# A nanobody against a helical face of a YdhG-like domain

A glutamine on a helix sat in the middle of this site, with acidic residues to one side and a tyrosine-bearing hydrophobic patch to the other. The target was a YdhG-like domain-containing protein from the Bacteroidota/Chlorobiota group, and the binder a 126-residue nanobody. Every structure and effect on binding described here was computed, not measured.

Target: MDAVEAYILDLEEPQRSILEYLHQLLLSHPEVTCQIRYKIPFYSRKKWVCYTNPREGGIELAFIQGAELSNEQGLLQARGRKMVTGVVFQSVGDIPEAALLEVIQEALLLDEVAPYNGPKRKKRKR

Starting nanobody: EVQLVESGGGLVQAGDSLRLSCTASGRTSSIYAMAWFRQAPGKEREFVSVIYRMRGTTDYADSVRGRFSISADSAKNTVYLQMNSLKPEDTAVYYCAVNVRGSLNPLYSESDYDHWGQGTQVTVSS

Modelled complex:
Amino acid sequence: MDAVEAYILDLEEPQRSILEYLHQLLLSHPEVTCQIRYKIPFYSRKKWVCYTNPREGGIELAFIQGAELSNEQGLLQARGRKMVTGVVFQSVGDIPEAALLEVIQEALLLDEVAPYNGPKRKKRKR
Amino acid sequence: EVQLVESGGGLVQAGDSLRLSCTASGRTSSIYAMAWFRQAPGKEREFVSVIYRMRGTTDYADSVRGRFSISADSAKNTVYLQMNSLKPEDTAVYYCAVNVRGSLNPLYSESDYDHWGQGTQVTVSS
Repeated sequence: MDAVEAYILDLEEPQRSILEYLHQLLLSHPEVTCQIRYKIPFYSRKKWVCYTNPREGGIELAFIQGAELSNEQGLLQARGRKMVTGVVFQSVGDIPEAALLEVIQEALLLDEVAPYNGPKRKKRKR
Repeated sequence: EVQLVESGGGLVQAGDSLRLSCTASGRTSSIYAMAWFRQAPGKEREFVSVIYRMRGTTDYADSVRGRFSISADSAKNTVYLQMNSLKPEDTAVYYCAVNVRGSLNPLYSESDYDHWGQGTQVTVSS
């Protein structure tokens, strides 16, 4: 956790405040942990759930199994990725907390009930 | 979950100093802020001071500003309340509390805090 806090505190505003908010929101959920992986914060419970990354002057929150999320809130974009979807926040004030909590809760439910669907060999072609 | 244990209370004379300690255990990585509240006999529990874990910023109730100082030792998961120039009106049970949800607003209310210690008595005689 100290490495993640150091990462957050080294960011310039508004990214620092955005990521501090997102970090606390994610950690407020039971059993969620955070590690620096690939030089950015990754969040997991049973599996890797999401990560945060500087993007476009803000912070992207990206969900690793994002294509399996309902996206009823309309927040998530694939941005050319097959499975990962995310949202970029440009300020703390732009964060729609209630909608974001719904997305996070759905992602954690998916983590709980769905098996990890990383790359698997397809059935052999006949 | 987070468990909290306060210590350091006692009987002192007006003008004396006293230092309270609060040690957190359990899921301490989820702690956003740690605070002291106090409850005098027959009164509502009131905010005394808060420290925000990551940034290290502090705030105080007006009645104690300049006399009380909150600090943290993150290596020990411990928060201290240094109480100087004590007055009989500081007599109360002092409670440690933690917020694990985060907030965009100042954390002055009991409802802002998720876990509480059992309290330590401070008595200031004239």

Numbering runs sequentially along each chain, with no antibody scheme. At the start, CDR1 and CDR3 both reached that glutamine, the target's Gln24, while CDR2 faced the acidic side. Each round was compared with the baseline, the best design up to that point.

## CDR1, CDR2 and the acidic flank

Round 1 was S29R + R53K. The binder's Ser29 had grazed target Leu27, and its Arg53 had formed a salt bridge with Glu5. Predicted affinity rose, and the pair became the baseline. Lys53 kept the bridge, while Arg29 paired with the target's Asp2 and hydrogen-bonded to the Cys34 backbone. The added charge pair plausibly helped, though the replacements were made together.

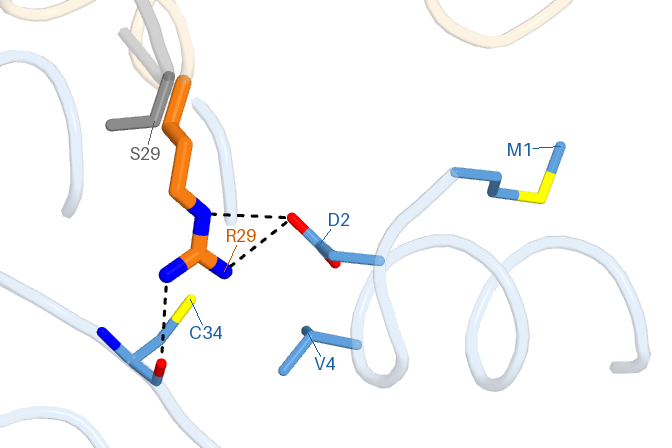
S29R near target Asp2 and Cys34, with the old side chain gray, the new one orange and target residues blue. These views use one predicted model apiece and draw its polar contacts as dashes; the text counts only contacts that most of the models share.

Round 2, K53R, restored arginine in place of the lysine bridging to target Glu5. Modelled binding declined sharply, and the nanobody could no longer be placed reliably. The contacts did not explain this, since arginine had made the same bridge in the starting design.

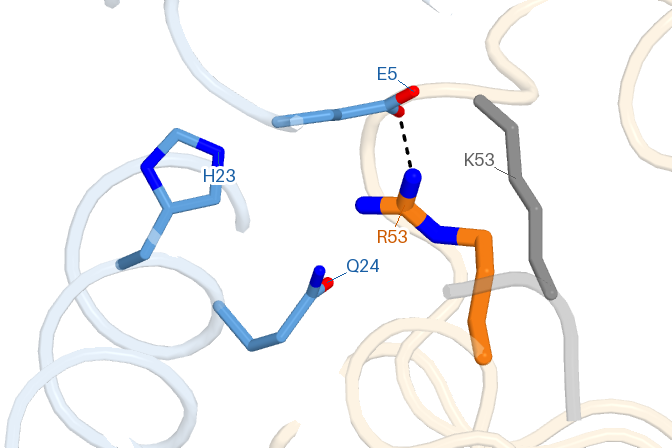
K53R near target Glu5, His23 and Gln24.

Round 3 combined S30Q + K53R + M54F + G102W. Besides the Lys53 bridge, this involved binder Ser30, whose backbone bonded to target Gln24; Met54, which lay against Ile8, Leu9 and Glu20; and Gly102, which brushed Gln24. The set greatly weakened predicted affinity and left the pose uncertain. The larger side chains may have crowded the helices, but K53R had done as badly alone.

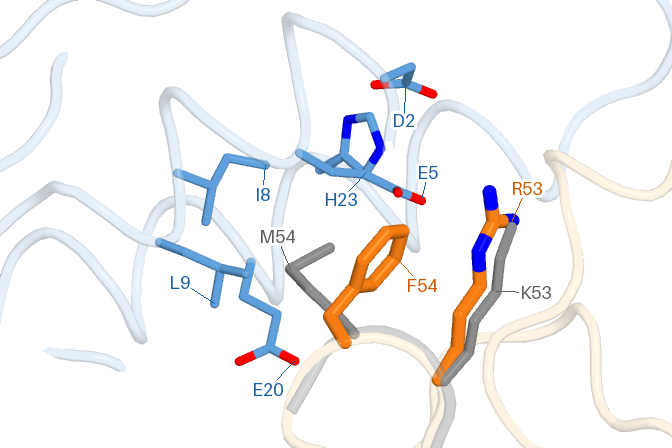
M54F and K53R overlaid on the earlier pose, near target Glu5, Ile8, Leu9 and Glu20.

Round 4 tried M54I by itself, at the binder's contact with target Ile8, Leu9 and Glu20. Relative to the baseline, predicted affinity fell steeply, with no dependable pose. Isoleucine is hydrophobic but branches near the backbone, and perhaps fitted less readily than flexible methionine with the loops as they then stood.

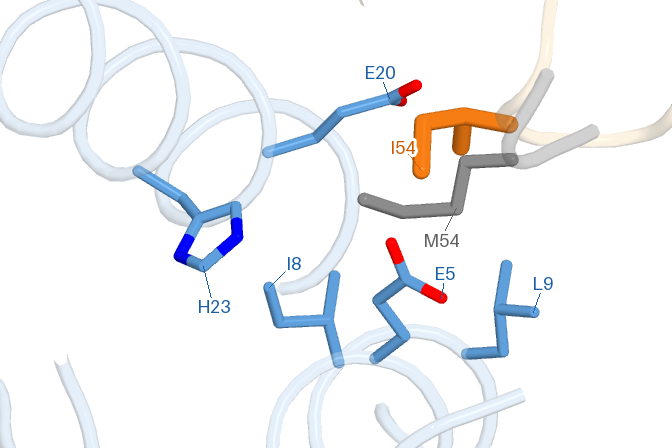
M54I overlaid on the earlier pose, near target Ile8, Leu9 and Glu20.

Round 5 was R27K + I31Q + K53Y. Binder Arg27 had hydrogen-bonded to the target backbone at Leu27, His29 and Val32, Ile31 had skimmed Gln24, and Lys53 had paired with Glu5. Computed binding dropped heavily, and placement was doubtful. Lysine cannot span backbone carbonyls as a guanidinium can, and tyrosine cannot make a salt bridge; either might have mattered.

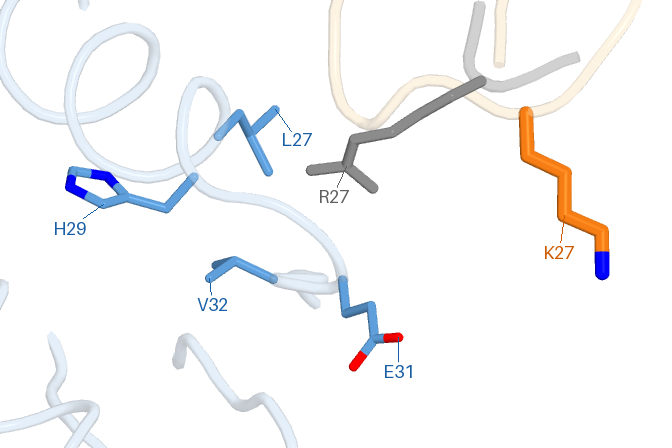
R27K overlaid on the earlier pose, near target Leu27, His29 and Val32.

## The loops around Gln24

Round 6 brought R29I + S30G + Y32S + G102A. Binder Arg29 had held target Asp2 and Cys34, while the Ser30 backbone, the Tyr32 ring and, faintly, Gly102 met Gln24. Expected affinity was much weaker, and no trustworthy complex emerged. Removing a charge and a ring while loosening the backbone probably asked too much of CDR1.

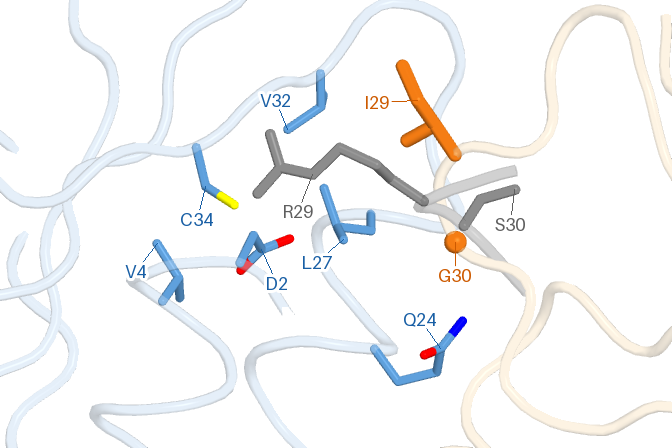
R29I and S30G overlaid on the earlier pose, near target Asp2, Gln24 and Cys34.

Round 7 was S30A + K53R + M54I + G102P. Binder Ser30 and Gly102 had contacted target Gln24, Lys53 had bridged to Glu5, and Met54 had covered Ile8, Leu9 and Glu20. Predicted affinity increased, and all four replacements were carried forward.

Pro102 now rested on the target's Tyr21, Gln24 and Leu25. Arg53 bridged to Glu5 and also bonded to Gln24, and Ile54 extended its packing to both. Ala30 kept the backbone bond to Gln24, joined by the backbones of binder Arg29 and Ile31, while Tyr32 reached Glu20. Bonds to the target's His29 and Cys34 were lost, but so was an unfavorable approach of binder Arg55 to target Arg16.

K53R and M54I had each scored poorly alone, so their effects evidently depended on context. Proline may have stiffened CDR3 and helped the loops close around Gln24, though no variant isolated it.

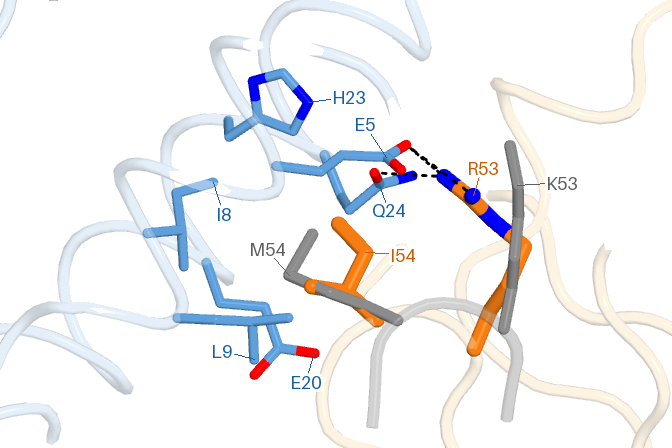
M54I and K53R near target Glu5, Ile8, Leu9, Glu20 and Gln24.

Round 8 tested R27G + Y32F + Y52L + V100E. Binder Arg27 had bonded to the target's Leu27 and Val32 backbone, Tyr32 had leaned on Glu20 and Gln24, and Tyr52 and Val100 had lightly touched Glu20 and Ser28, respectively. Modelled affinity was greatly reduced, with no settled pose. Losing the arginine's bonds was one candidate cause, and bringing a carboxylate toward an acidic face another.

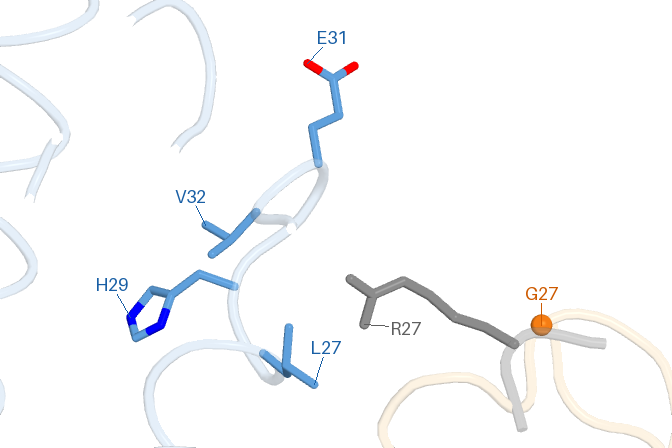
R27G overlaid on the earlier pose, near target Leu27, His29 and Val32.

## The Tyr21 patch and the neighboring helix face

Round 9 was P102W + L104S. Binder Pro102 had sat on target Tyr21, Gln24 and Leu25; Leu104 had covered Tyr21, Val92, Ile95 and Glu97, with a backbone bond to the last. Predicted binding declined severely.

Trp102 spread across the target from Ser17 to Val92 and hydrogen-bonded to Glu20, but Ser104 made no lasting contact. The CDR1 backbone bonds to Gln24 disappeared, and binder Arg55 again approached target Arg16. The big ring's contacts apparently could not repay those losses.

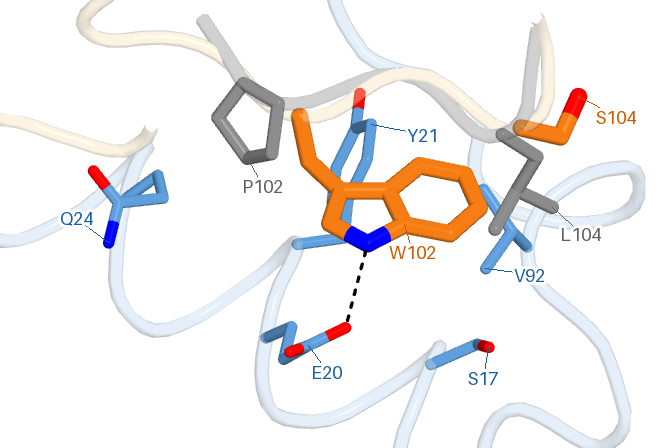
P102W and L104S, with the old binder laid onto the new pose, near target Glu20, Tyr21, Gln24 and Val92.

Round 10 introduced R29K + I54K + R55S. The binder's Arg29 backbone had bonded to target Gln24, Ile54 had packed around Ile8 and Leu9, and Arg55 had bridged to Glu13 and Glu20 and bonded to Ser17. Computed affinity weakened drastically, and the pose became unreliable. Putting a charge on a greasy spot while removing one from an acidic spot was probably a poor exchange.

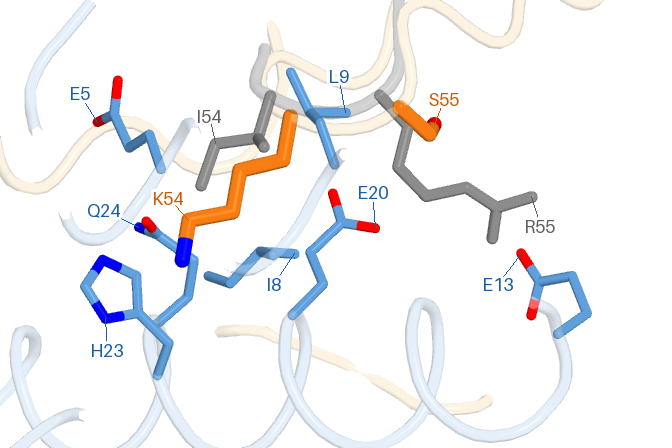
I54K and R55S overlaid on the earlier pose, near target Ile8, Leu9, Glu13 and Glu20.

In round 11, Y32I + R53T replaced the binder's ring against target Glu20 and Gln24 and its arginine linking Glu5 and Gln24. Predicted affinity was far lower than the baseline's, without a credible placement. Both new side chains were likely too short to maintain those contacts.

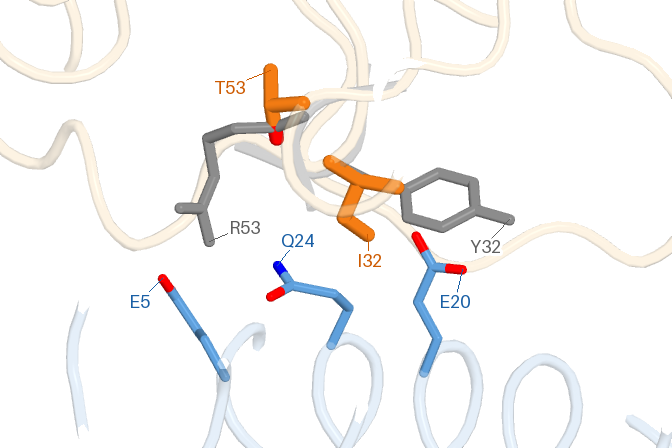
Y32I and R53T overlaid on the earlier pose, near target Glu5, Glu20 and Gln24.

Round 12, Y32M + P102W, changed the same binder tyrosine along with the proline on target Tyr21, Gln24 and Leu25. Modelled binding fell a long way, and the docking was uncertain. Leu104 was intact this time, so keeping it was not enough to rescue this tryptophan variant.

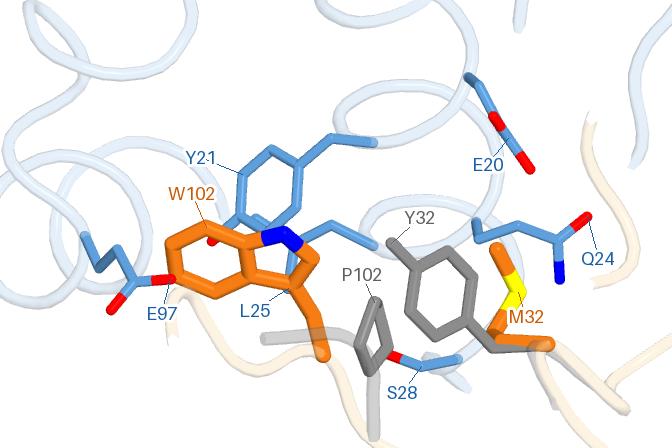
P102W and Y32M overlaid on the earlier pose, near target Glu20, Tyr21, Gln24 and Leu25.

Round 13 made P102Y alone, again at the contact with target Tyr21, Gln24 and Leu25. It greatly weakened predicted affinity and gave no convincing pose. This single replacement suggested that proline's compactness or backbone constraint mattered more here than aromatic surface.

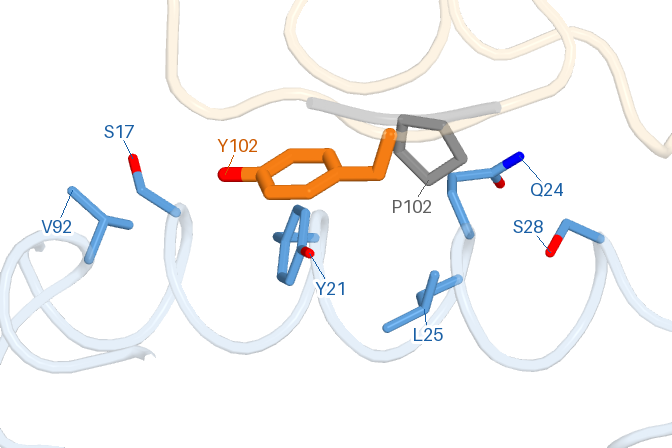
P102Y overlaid on the earlier pose, near target Tyr21, Gln24 and Leu25.

Round 14 paired P102L + L104S, altering both binder residues that packed against target Tyr21, and with them the contacts to Leu25, Val92 and Ile95. Expected affinity dropped sharply, leaving the arrangement unresolved. Serine presumably covered the patch poorly, although L104S was never tried with Pro102 retained.

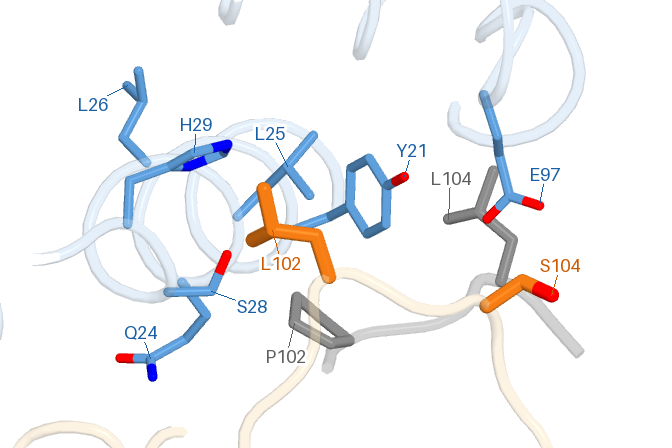
P102L and L104S overlaid on the earlier pose, near target Tyr21, Leu25 and Glu97.

## The CDR3 rim

Round 15 was N105R, at a binder asparagine with no persistent target contact. Predicted binding improved, and the variant became the baseline. Arg105 made no persistent contact either, so the contacts offered no explanation; longer-range attraction to the acidic surface was one possibility.

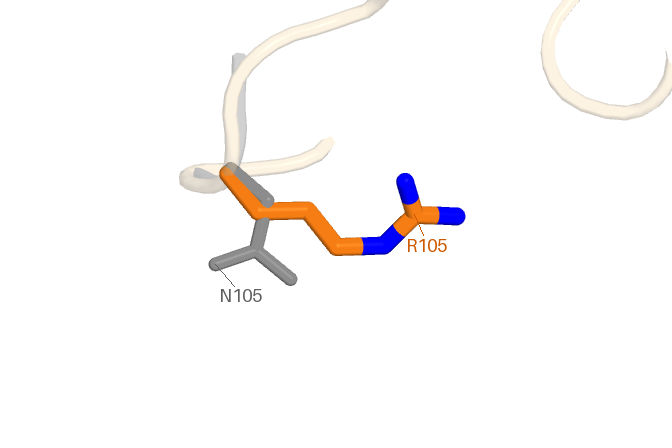
N105R, with no target residue close enough to be drawn.

Round 16 combined S103H + Y108L + D114Q. Binder Ser103 had grazed target Tyr21 and Glu97, while Tyr108 and Asp114 had no stable contacts. Predicted affinity rose, and the replacements were kept. His103 still only grazed the same residues, and the other two made no steady contact. Shedding a negative charge or reshaping the loop may have helped, but the contacts did not show why.

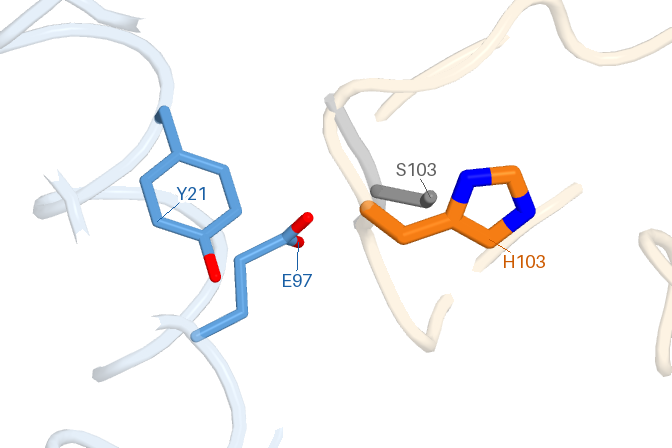
S103H near target Tyr21 and Glu97.

## The whole interface

The round 16 design was the best overall, with a confidently modelled interface and far better predicted binding than the start. It carried S29R + S30A + M54I + G102P + S103H + N105R + Y108L + D114Q. In this model, binder Arg105 did form a salt bridge with target Glu97.

Final nanobody: EVQLVESGGGLVQAGDSLRLSCTASGRTRAIYAMAWFRQAPGKEREFVSVIYRIRGTTDYADSVRGRFSISADSAKNTVYLQMNSLKPEDTAVYYCAVNVRPHLRPLLSESDYQHWGQGTQVTVSS

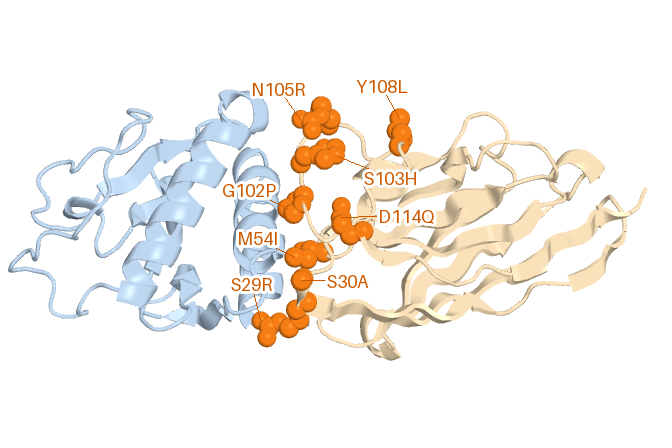
The final complex, with the target pale blue, the binder pale orange and side chains that differ from the start as orange spheres.

The predictions favored a binder that surrounded the target's Gln24, using backbone hydrogen bonds from positions 29 to 31, a small residue at 30 and tyrosine at 32. They favored arginines at binder positions 29, 53, 55 and 105, facing target Asp2, Glu5, Glu20 and Glu97 respectively, and another at 27 to bond with exposed backbone. The nonpolar spots suited moderate hydrophobic side chains: the binder's Ile54 on Ile8 and Leu9, Pro102 on Tyr21 and Leu25, and Leu104 on Tyr21, Val92 and Ile95.

The models argued against bulky residues at binder position 102, a charge at 54, serine at 104, and giving up Tyr32 or the basic contacts, though most of that evidence came from combined replacements. Positions 53 and 54 were best judged with their neighbors, since arginine and isoleucine there were favored only as part of a larger change.